# Nanobody edits against a plasmid maintenance system killer protein

The target is the plasmid maintenance system killer protein from an unclassified member of the Opitutae; the sequence shown may be one domain of it. The binder is a nanobody. Residues are numbered sequentially along each chain shown, not by an antibody scheme.

Target sequence: MEPYDFALDAEAIHAFTSESGREREKLLQIFDGLARHPFEPGDYSESGLTGREYQVKLQDDLIVTWWVDHAAKEVRIVRLEWA

Starting nanobody: QVQLVESGGGLVQAGGSLRLSCAASGNIQRLYIMGWYRQTPGSQRELVATIILFRSKEAGNTNYVDSVKGRFTISGDNAKNTVYLQMSSLKPEDTAVYYCNLRQRPSGGSPLEDYWGQGTQVTVSS

Folding the sequences together gives this model.
């Protein structure tokens, strides 16, 4: 099984950089976990405007939304929301 | 434990409107997802709409199945732990039992909790 990477889109980068260094480290561990398990579904799915299926997971006070680009072997983080 | 109670179903003519309600009670977390699903006999339960709810702030992202976009609107009232589905321009194809759903995770390592209501019948006559 080849490893996947993760990448954040612009909206997710903005949300990520708004956090403290301690919180950013926690987020990086979450993203790394998603990349290590790229075939695992989230807690539910969303349909985007282009028909792309996004995975959504509830983790503590955070909601992470991503899709998996299997051709590029990348987990693409598109949204981060906090309670 | 969470309980969900749906209401607002009934018989309506094509082109008409209905508003479904689902009240949640019990041990509801700070962050949860509510939604509406529907089912006809012999078919799998299908997603209609979802909404992200927070106990202490405005609702988050909403999502809809393509067949209802522009016709149905999901909204939430976190003070009442209640979600609504406003259904407009109803078609006979919307006839189904509609189920309310609540999903939450009490802590990061806990299994996802997945609760369902009893269902409410929506019938759209031509």
């Amino acid at each position: 099984m080849e490893p996947y990477d993760f990448a954040l889109d612009a909206e997710a980068i903005h949300a990520f950089t708004s956090e403290s260094g301690r919180e950013r480290e926690k987020l990086l561990q979450i993203f790394d976990g998603l990349a290590r398990h790229p075939f695992e579904p989230g807690d539910y799915s969303e349909s985007g405007l282009t028909g792309r299926e996004y995975q959504v997971k509830l983790q503590d006070d955070l909601i992470v939304t991503w899709w998996v680009d299997h051709a590029a072997k990348e987990v693409r983080i598109v949204r981060l929301e906090w309670a | 434990q969470v309980q969900l109670v749906e209401s607002g179903g009934g018989l309506v003519q094509a082109g008409g409107s209905l508003r479904l309600s689902c009240a949640a009670s019990g041990n509801i977390q700070r962050l949860y997802i509510m939604g509406w699903y529907r089912q006809t006999p012999g078919s799998q339960r299908e997603l209609v709409a979802t909404i992200i709810l927070f106990r202490s702030k405005e609702a988050g992202n909403t999502n809809y199945v393509d067949s209802v976009k522009g016709r149905f609107t999901i909204s939430g009232d976190n003070a009442k732990n209640t979600v609504y589905l406003q259904m407009s321009s109803l078609k006979p194809e919307d006839t189904a039992v509609y189920y309310c759903n609540l999903r939450q995770r009490p802590s990061g390592g806990s299994p996802l909790e997945d609760y369902w209501g009893q269902g409410t019948q929506v019938t759209v006559s031509s």

## The site

The nanobody sat mainly against the target's strands and nearby loops. The surface mixed acidic residues (Asp43, Glu46, Asp61, Glu81) with greasy or aromatic ones (Tyr44, Leu58, Ile63, Trp82), and ended at Ala83.

In the starting design, binder Arg30 formed a salt bridge with target Asp61, and binder Arg105 formed one with Asp43. Binder Leu31, Ile33 and Ile52 covered apolar parts of the site, while Phe54 and Lys57 met the stretch at Trp82 and Ala83. Binder Asn61 and Asn63 added hydrogen bonds around Glu46 and Ser47.

Structures and binding outcomes alike were computed; nothing here was measured at the bench. Each mutant was compared with the incumbent, the best design so far.

## Arginine 105 to leucine

The predicted binding outcome for arginine 105 to leucine, with the incumbent as the point of comparison, was a large loss. Arg105, in CDR3, had paired with target Asp43 and hydrogen-bonded to the backbone of Leu58. The leucine's own contacts could not be modelled reliably. Leucine has no charge to offer Asp43, which probably accounts for much of the drop. The starting design stayed the incumbent.

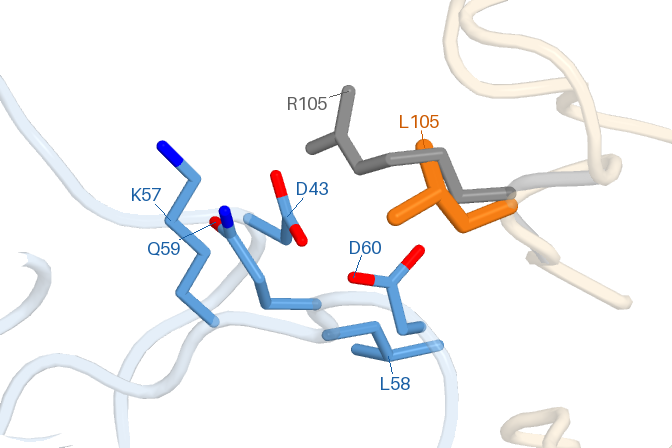
Arginine 105 to leucine, laid onto the earlier design's pose, with the old side chain in gray, the new one in orange and target residues Asp43, Lys57, Leu58, Gln59 and Asp60 in blue. In every panel, a dashed line is a polar contact in that particular model; the text counts only contacts that most of the models share.

## Lysine 57 to phenylalanine

It seemed, from the predictions, that lysine 57 to phenylalanine was unfavorable to binding when placed in the incumbent. In CDR2, binder Lys57 had hydrogen-bonded to the backbone of target Trp82 and rested against Ala83. No dependable contacts were modelled for the replacement. Phenylalanine's side chain cannot hydrogen-bond, a likely part of the cost. The incumbent was unchanged.

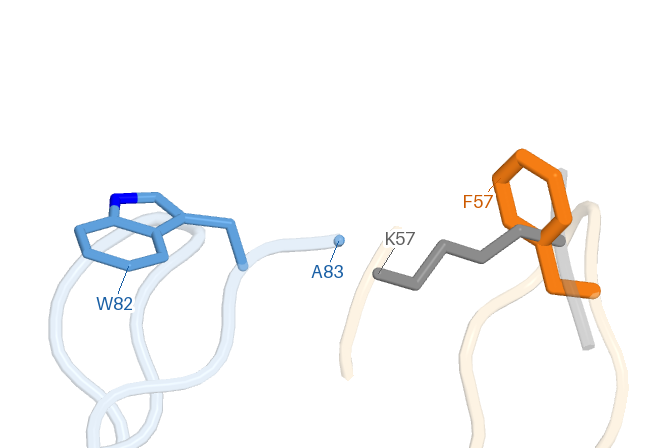
Lysine 57 to phenylalanine, beside target residues Trp82 and Ala83.

## Leucine 112 to proline

Swapped into the incumbent, the leucine 112 to proline change was predicted to impair binding to the target. Leu112, in CDR3, had lain against target Asp43. The model gave no trustworthy placement for the proline. Proline is more rigid and fills space differently, so a poorer fit is plausible. The mutant was dropped.

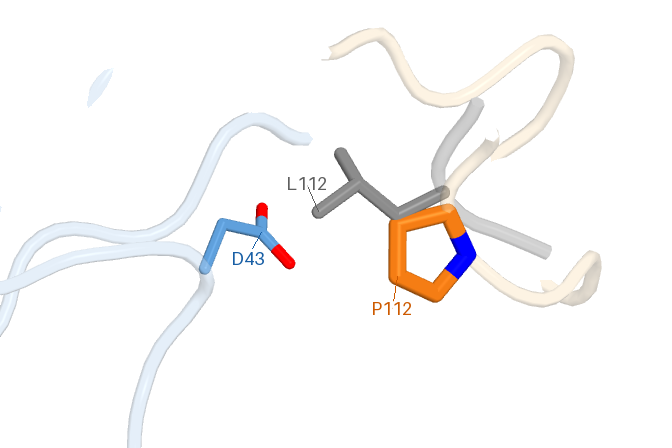
Leucine 112 to proline, beside target residue Asp43.

## Leucine 112 to tyrosine

With leucine 112 to tyrosine introduced into the binder, binding to the target was predicted to weaken. The same contact with Asp43 was at stake, and the tyrosine's position was too uncertain to read. Its ring is much bulkier than leucine, so crowding is one possible reason. The incumbent held.

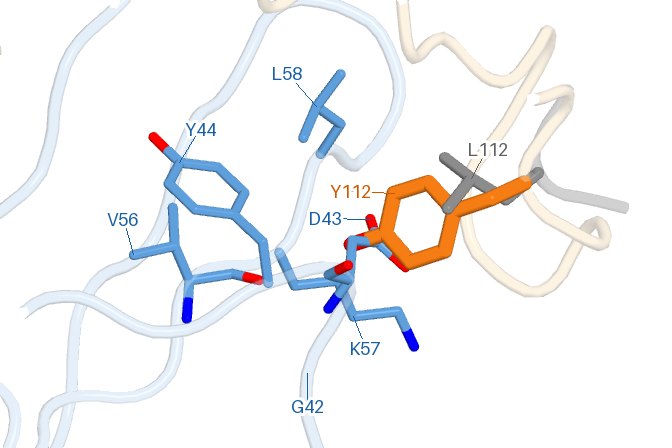
Leucine 112 to tyrosine, laid onto the earlier design's pose, with target residues Gly42, Asp43, Tyr44, Val56, Lys57 and Leu58.

## Leucine 112 to glutamine

In our computational screen, leucine 112 to glutamine was predicted to weaken binding. Glutamine is close to leucine in size but polar, so size alone does not explain the result. Whether it kept any contact with Asp43 could not be told from the model. The starting design was again retained.

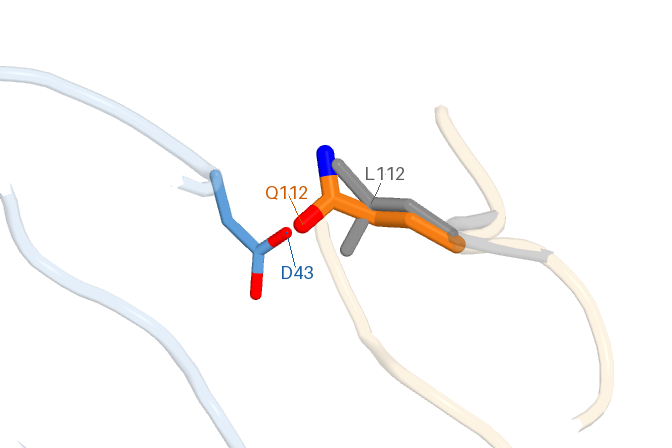
Leucine 112 to glutamine, laid onto the earlier design's pose, with target residue Asp43.

## Lysine 57 to asparagine

Lysine 57 to asparagine on the binder: predicted binding down vs. the incumbent. Unlike phenylalanine, asparagine can hydrogen-bond, but it is shorter than lysine and uncharged. It may therefore have failed to replace lysine's link to the backbone of Trp82 and its contact with Ala83, though its modelled contacts were not clear enough to confirm this. The mutant was not carried forward.

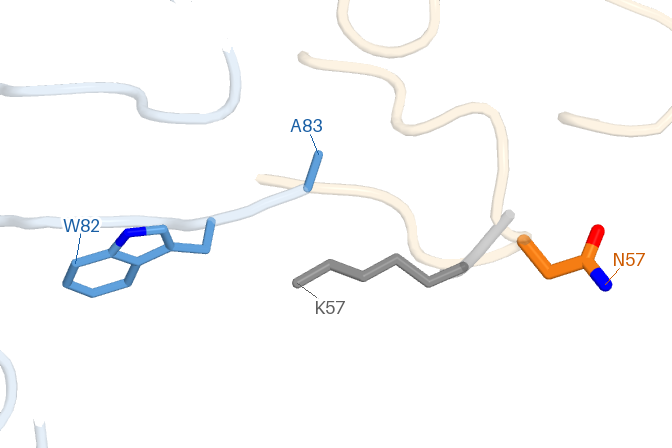
Lysine 57 to asparagine, laid onto the earlier design's pose, with target residues Trp82 and Ala83.

## Leucine 112 to alanine

The predicted binding outcome for leucine 112 to alanine, with the incumbent as the point of comparison, was a loss. Alanine keeps the apolar character but gives up most of the side chain, so lost bulk against Asp43 is a reasonable inference. Its own contacts were left unresolved. Leu112 stayed in place.

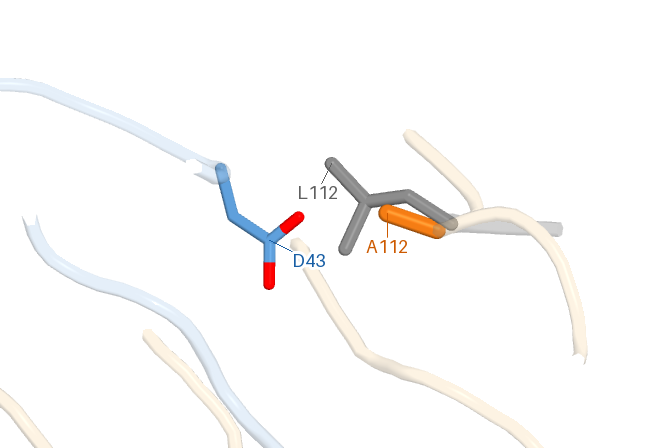
Leucine 112 to alanine, laid onto the earlier design's pose, with target residue Asp43.

## Phenylalanine 54 to arginine

It seemed, from the predictions, that phenylalanine 54 to arginine was favorable to binding when placed in the incumbent. Phe54, in CDR2, had leaned on target Trp82 and Ala83. Arg54 kept the contact with Ala83 and hydrogen-bonded to the backbone of Trp82, a bond phenylalanine's side chain could not make; that probably helped.

Neighbors shifted too. Binder Lys57 moved its hydrogen bond from the backbone of Trp82 to that of Ala83, Leu31 reached Ala83, and Ile33 reached Ile63. This mutant became the incumbent.

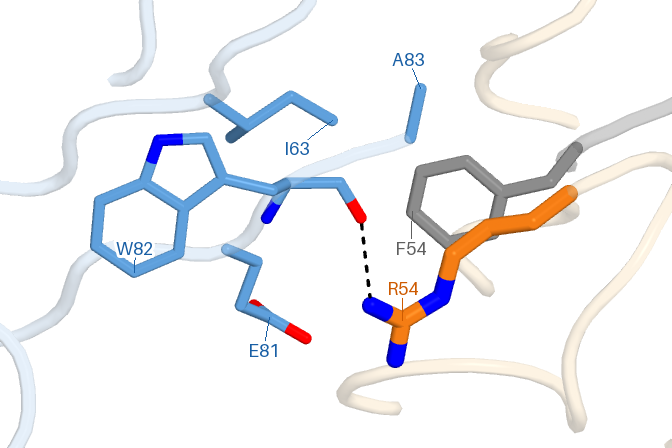
Phenylalanine 54 to arginine, with target residues Ile63, Glu81, Trp82 and Ala83.

## Arginine 105 to methionine

Swapped into the new incumbent, the arginine 105 to methionine change was predicted to impair binding to the target severely. Methionine is long and flexible but uncharged, so it could not keep the salt bridge with Asp43. That fits the earlier leucine result. The model did not settle where the methionine went. The incumbent kept Arg105.

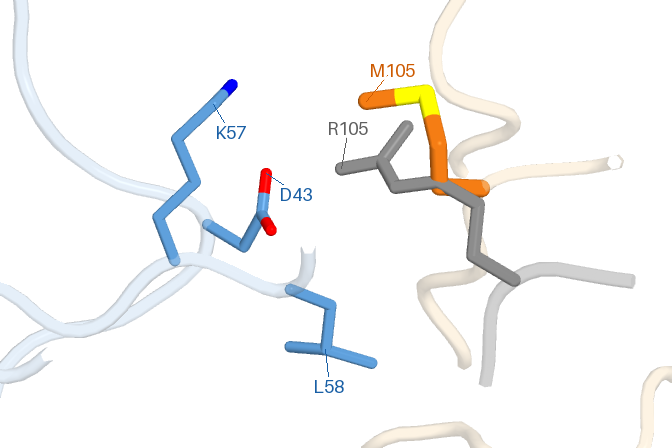
Arginine 105 to methionine, with target residues Asp43, Lys57 and Leu58.

## Arginine 105 to serine

With arginine 105 to serine introduced into the binder, binding to the target was predicted to weaken, though not as drastically as with leucine or methionine. Ser105 still touched target Leu58, but the salt bridge with Asp43 and the hydrogen bond to the backbone of Leu58 were gone. Binder Lys69 also lost its contact with target Leu49. The missing charge again seems the likeliest cause; the contacts do not show why serine was less damaging. The mutant was set aside.

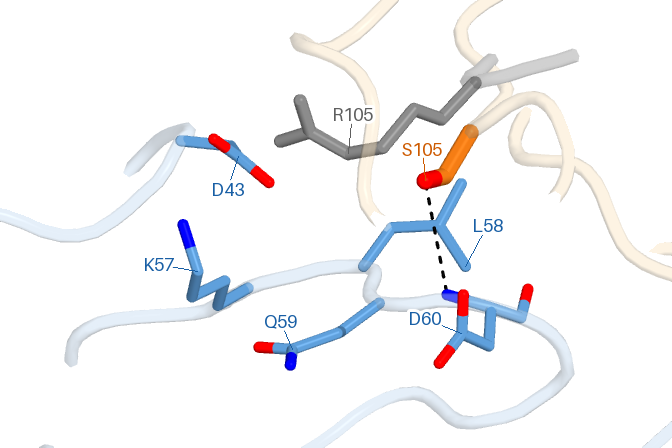
Arginine 105 to serine, with target residues Asp43, Lys57, Leu58, Gln59 and Asp60.

## Arginine 54 to valine

In our computational screen, arginine 54 to valine was predicted to weaken binding by a wide margin. The edit removed the arginine gained earlier, with its hydrogen bond to the backbone of Trp82 and its contact with Ala83. Valine is short and its side chain cannot hydrogen-bond, which probably explains part of the fall. No clear contacts emerged for it. Arg54 remained.

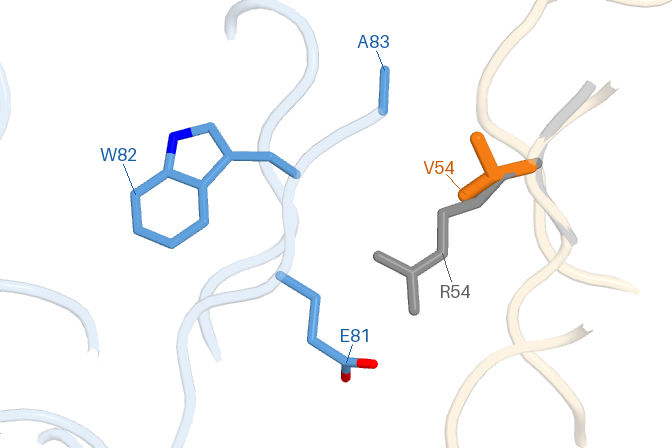
Arginine 54 to valine, laid onto the earlier design's pose, with target residues Glu81, Trp82 and Ala83.

## Isoleucine 52 to arginine

Isoleucine 52 to arginine on the binder: predicted binding up vs. the incumbent. Ile52, in CDR2, had only touched target Ile63. Arg52 kept that contact and added salt bridges with Glu46 and Glu81. A positive charge between two acidic residues is a likely source of the gain.

Around it, binder Leu47 and Thr50 came against Glu46, and Asn61 hydrogen-bonded to Glu81. This mutant took over as the incumbent.

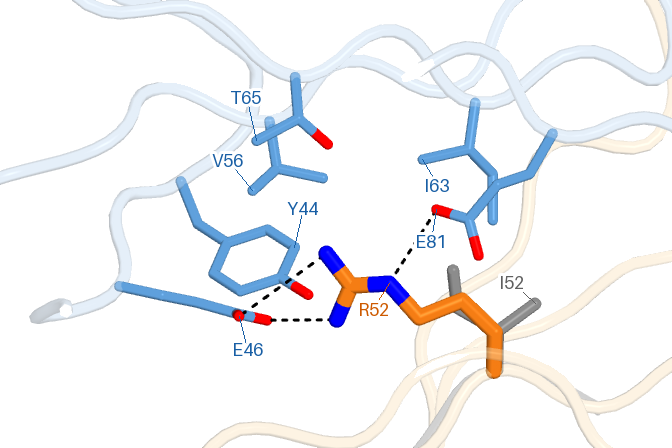
Isoleucine 52 to arginine, with target residues Tyr44, Glu46, Val56, Ile63, Thr65 and Glu81.

## Leucine 31 to tryptophan

The predicted binding outcome for leucine 31 to tryptophan, with the incumbent as the point of comparison, was a large loss. Leu31, in CDR1, had by then nestled among target Asp61, Leu62, Ile63, Trp82 and Ala83. Tryptophan is also apolar but far larger, so it may not have fitted among so many neighbors. Its modelled position was too unsure to test that idea. Leu31 was kept.

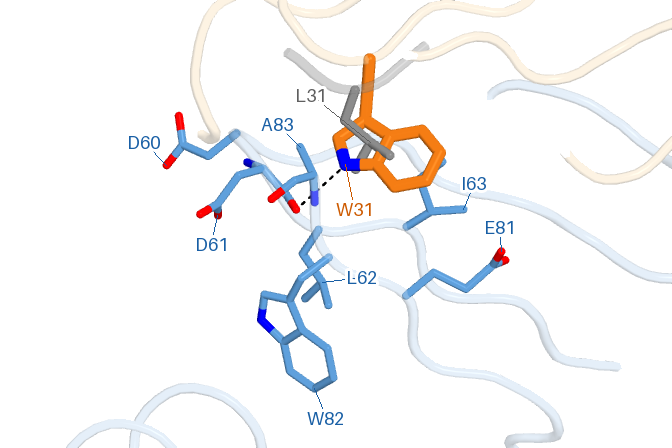
Leucine 31 to tryptophan, with target residues Asp60, Asp61, Leu62, Ile63, Glu81, Trp82 and Ala83.

## Threonine 50 to leucine

It seemed, from the predictions, that threonine 50 to leucine was strongly unfavorable to binding when placed in the incumbent. Thr50, in CDR2, had hydrogen-bonded to target Glu46. Leucine's side chain cannot do so, and it puts a greasy group beside an acidic one, a plausible reason for the loss. Its contacts could not be assigned with confidence. The edit was rejected.

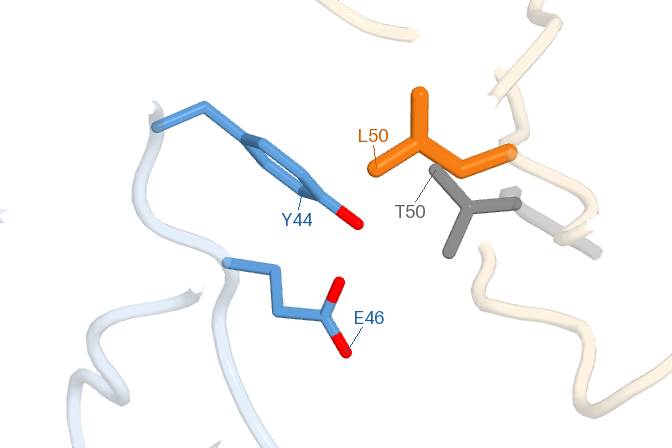
Threonine 50 to leucine, with target residues Tyr44 and Glu46.

## Isoleucine 33 to glutamine

Swapped into the incumbent, the isoleucine 33 to glutamine change was predicted to impair binding to the target heavily. Ile33, in CDR1, had been in contact with target Tyr44, Leu58 and Ile63. Glutamine is polar and probably suited this largely apolar pocket less well. The model left its contacts undefined. Ile33 stayed.

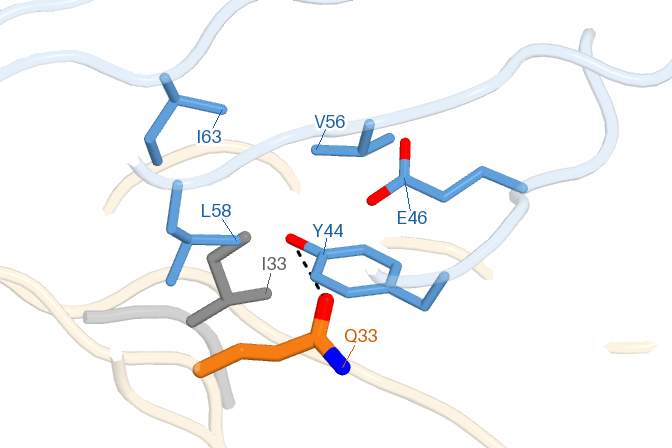
Isoleucine 33 to glutamine, with target residues Tyr44, Glu46, Val56, Leu58 and Ile63.

## Arginine 103 to lysine

With arginine 103 to lysine introduced into the binder, binding to the target was predicted to improve. Arg103, in CDR3, had rested on target Tyr44, and Lys103 did the same with the same positive charge. Nearby, binder Arg52 gained a hydrogen bond to Tyr44 and Leu47 moved onto that residue, while Leu47 and Thr50 lost their packing against Glu46. These mixed shifts do not clearly explain the gain. The mutant became the incumbent.

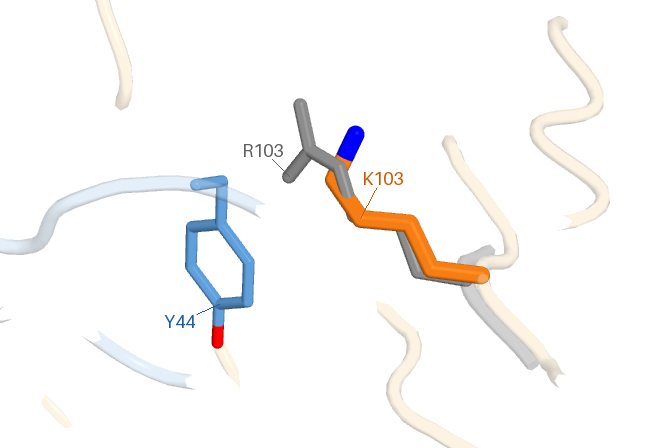
Arginine 103 to lysine, with target residue Tyr44.

## The final design

The best design overall carried arginine at 54, arginine at 52 and lysine at 103. It was predicted to bind far better than the starting nanobody.

Final nanobody: QVQLVESGGGLVQAGGSLRLSCAASGNIQRLYIMGWYRQTPGSQRELVATIRLRRSKEAGNTNYVDSVKGRFTISGDNAKNTVYLQMSSLKPEDTAVYYCNLKQRPSGGSPLEDYWGQGTQVTVSS

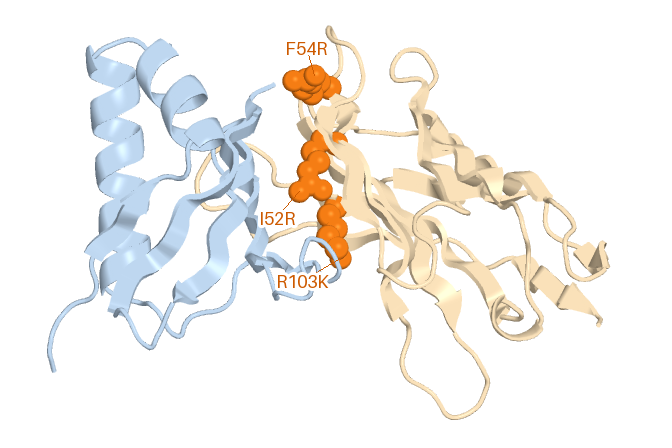
The whole final complex, with the target in pale blue, the binder in pale orange and the side chains that differ from the start as orange spheres.

## What this target wants from a binder

The predictions favor positive charge where the target is acidic. Arg105 facing Asp43 was the clearest case: leucine, methionine and serine all lost there. Arg52 between Glu46 and Glu81 was a predicted gain over isoleucine.

At the Trp82 and Ala83 edge, they favor long side chains that can hydrogen-bond to the target's backbone. Arginine beat both phenylalanine and valine at 54, and lysine beat phenylalanine and asparagine at 57.

In the apolar patch, Leu31 and Ile33 are best left alone: a much larger ring at 31 and a polar side chain at 33 were both predicted to be costly. Thr50 is worth keeping for its hydrogen bond to Glu46. Leu112 beat proline, tyrosine, glutamine and alanine, which suggests a close fit beside Asp43, though the models do not show why. Lysine is preferred over arginine at 103, for reasons that remain open.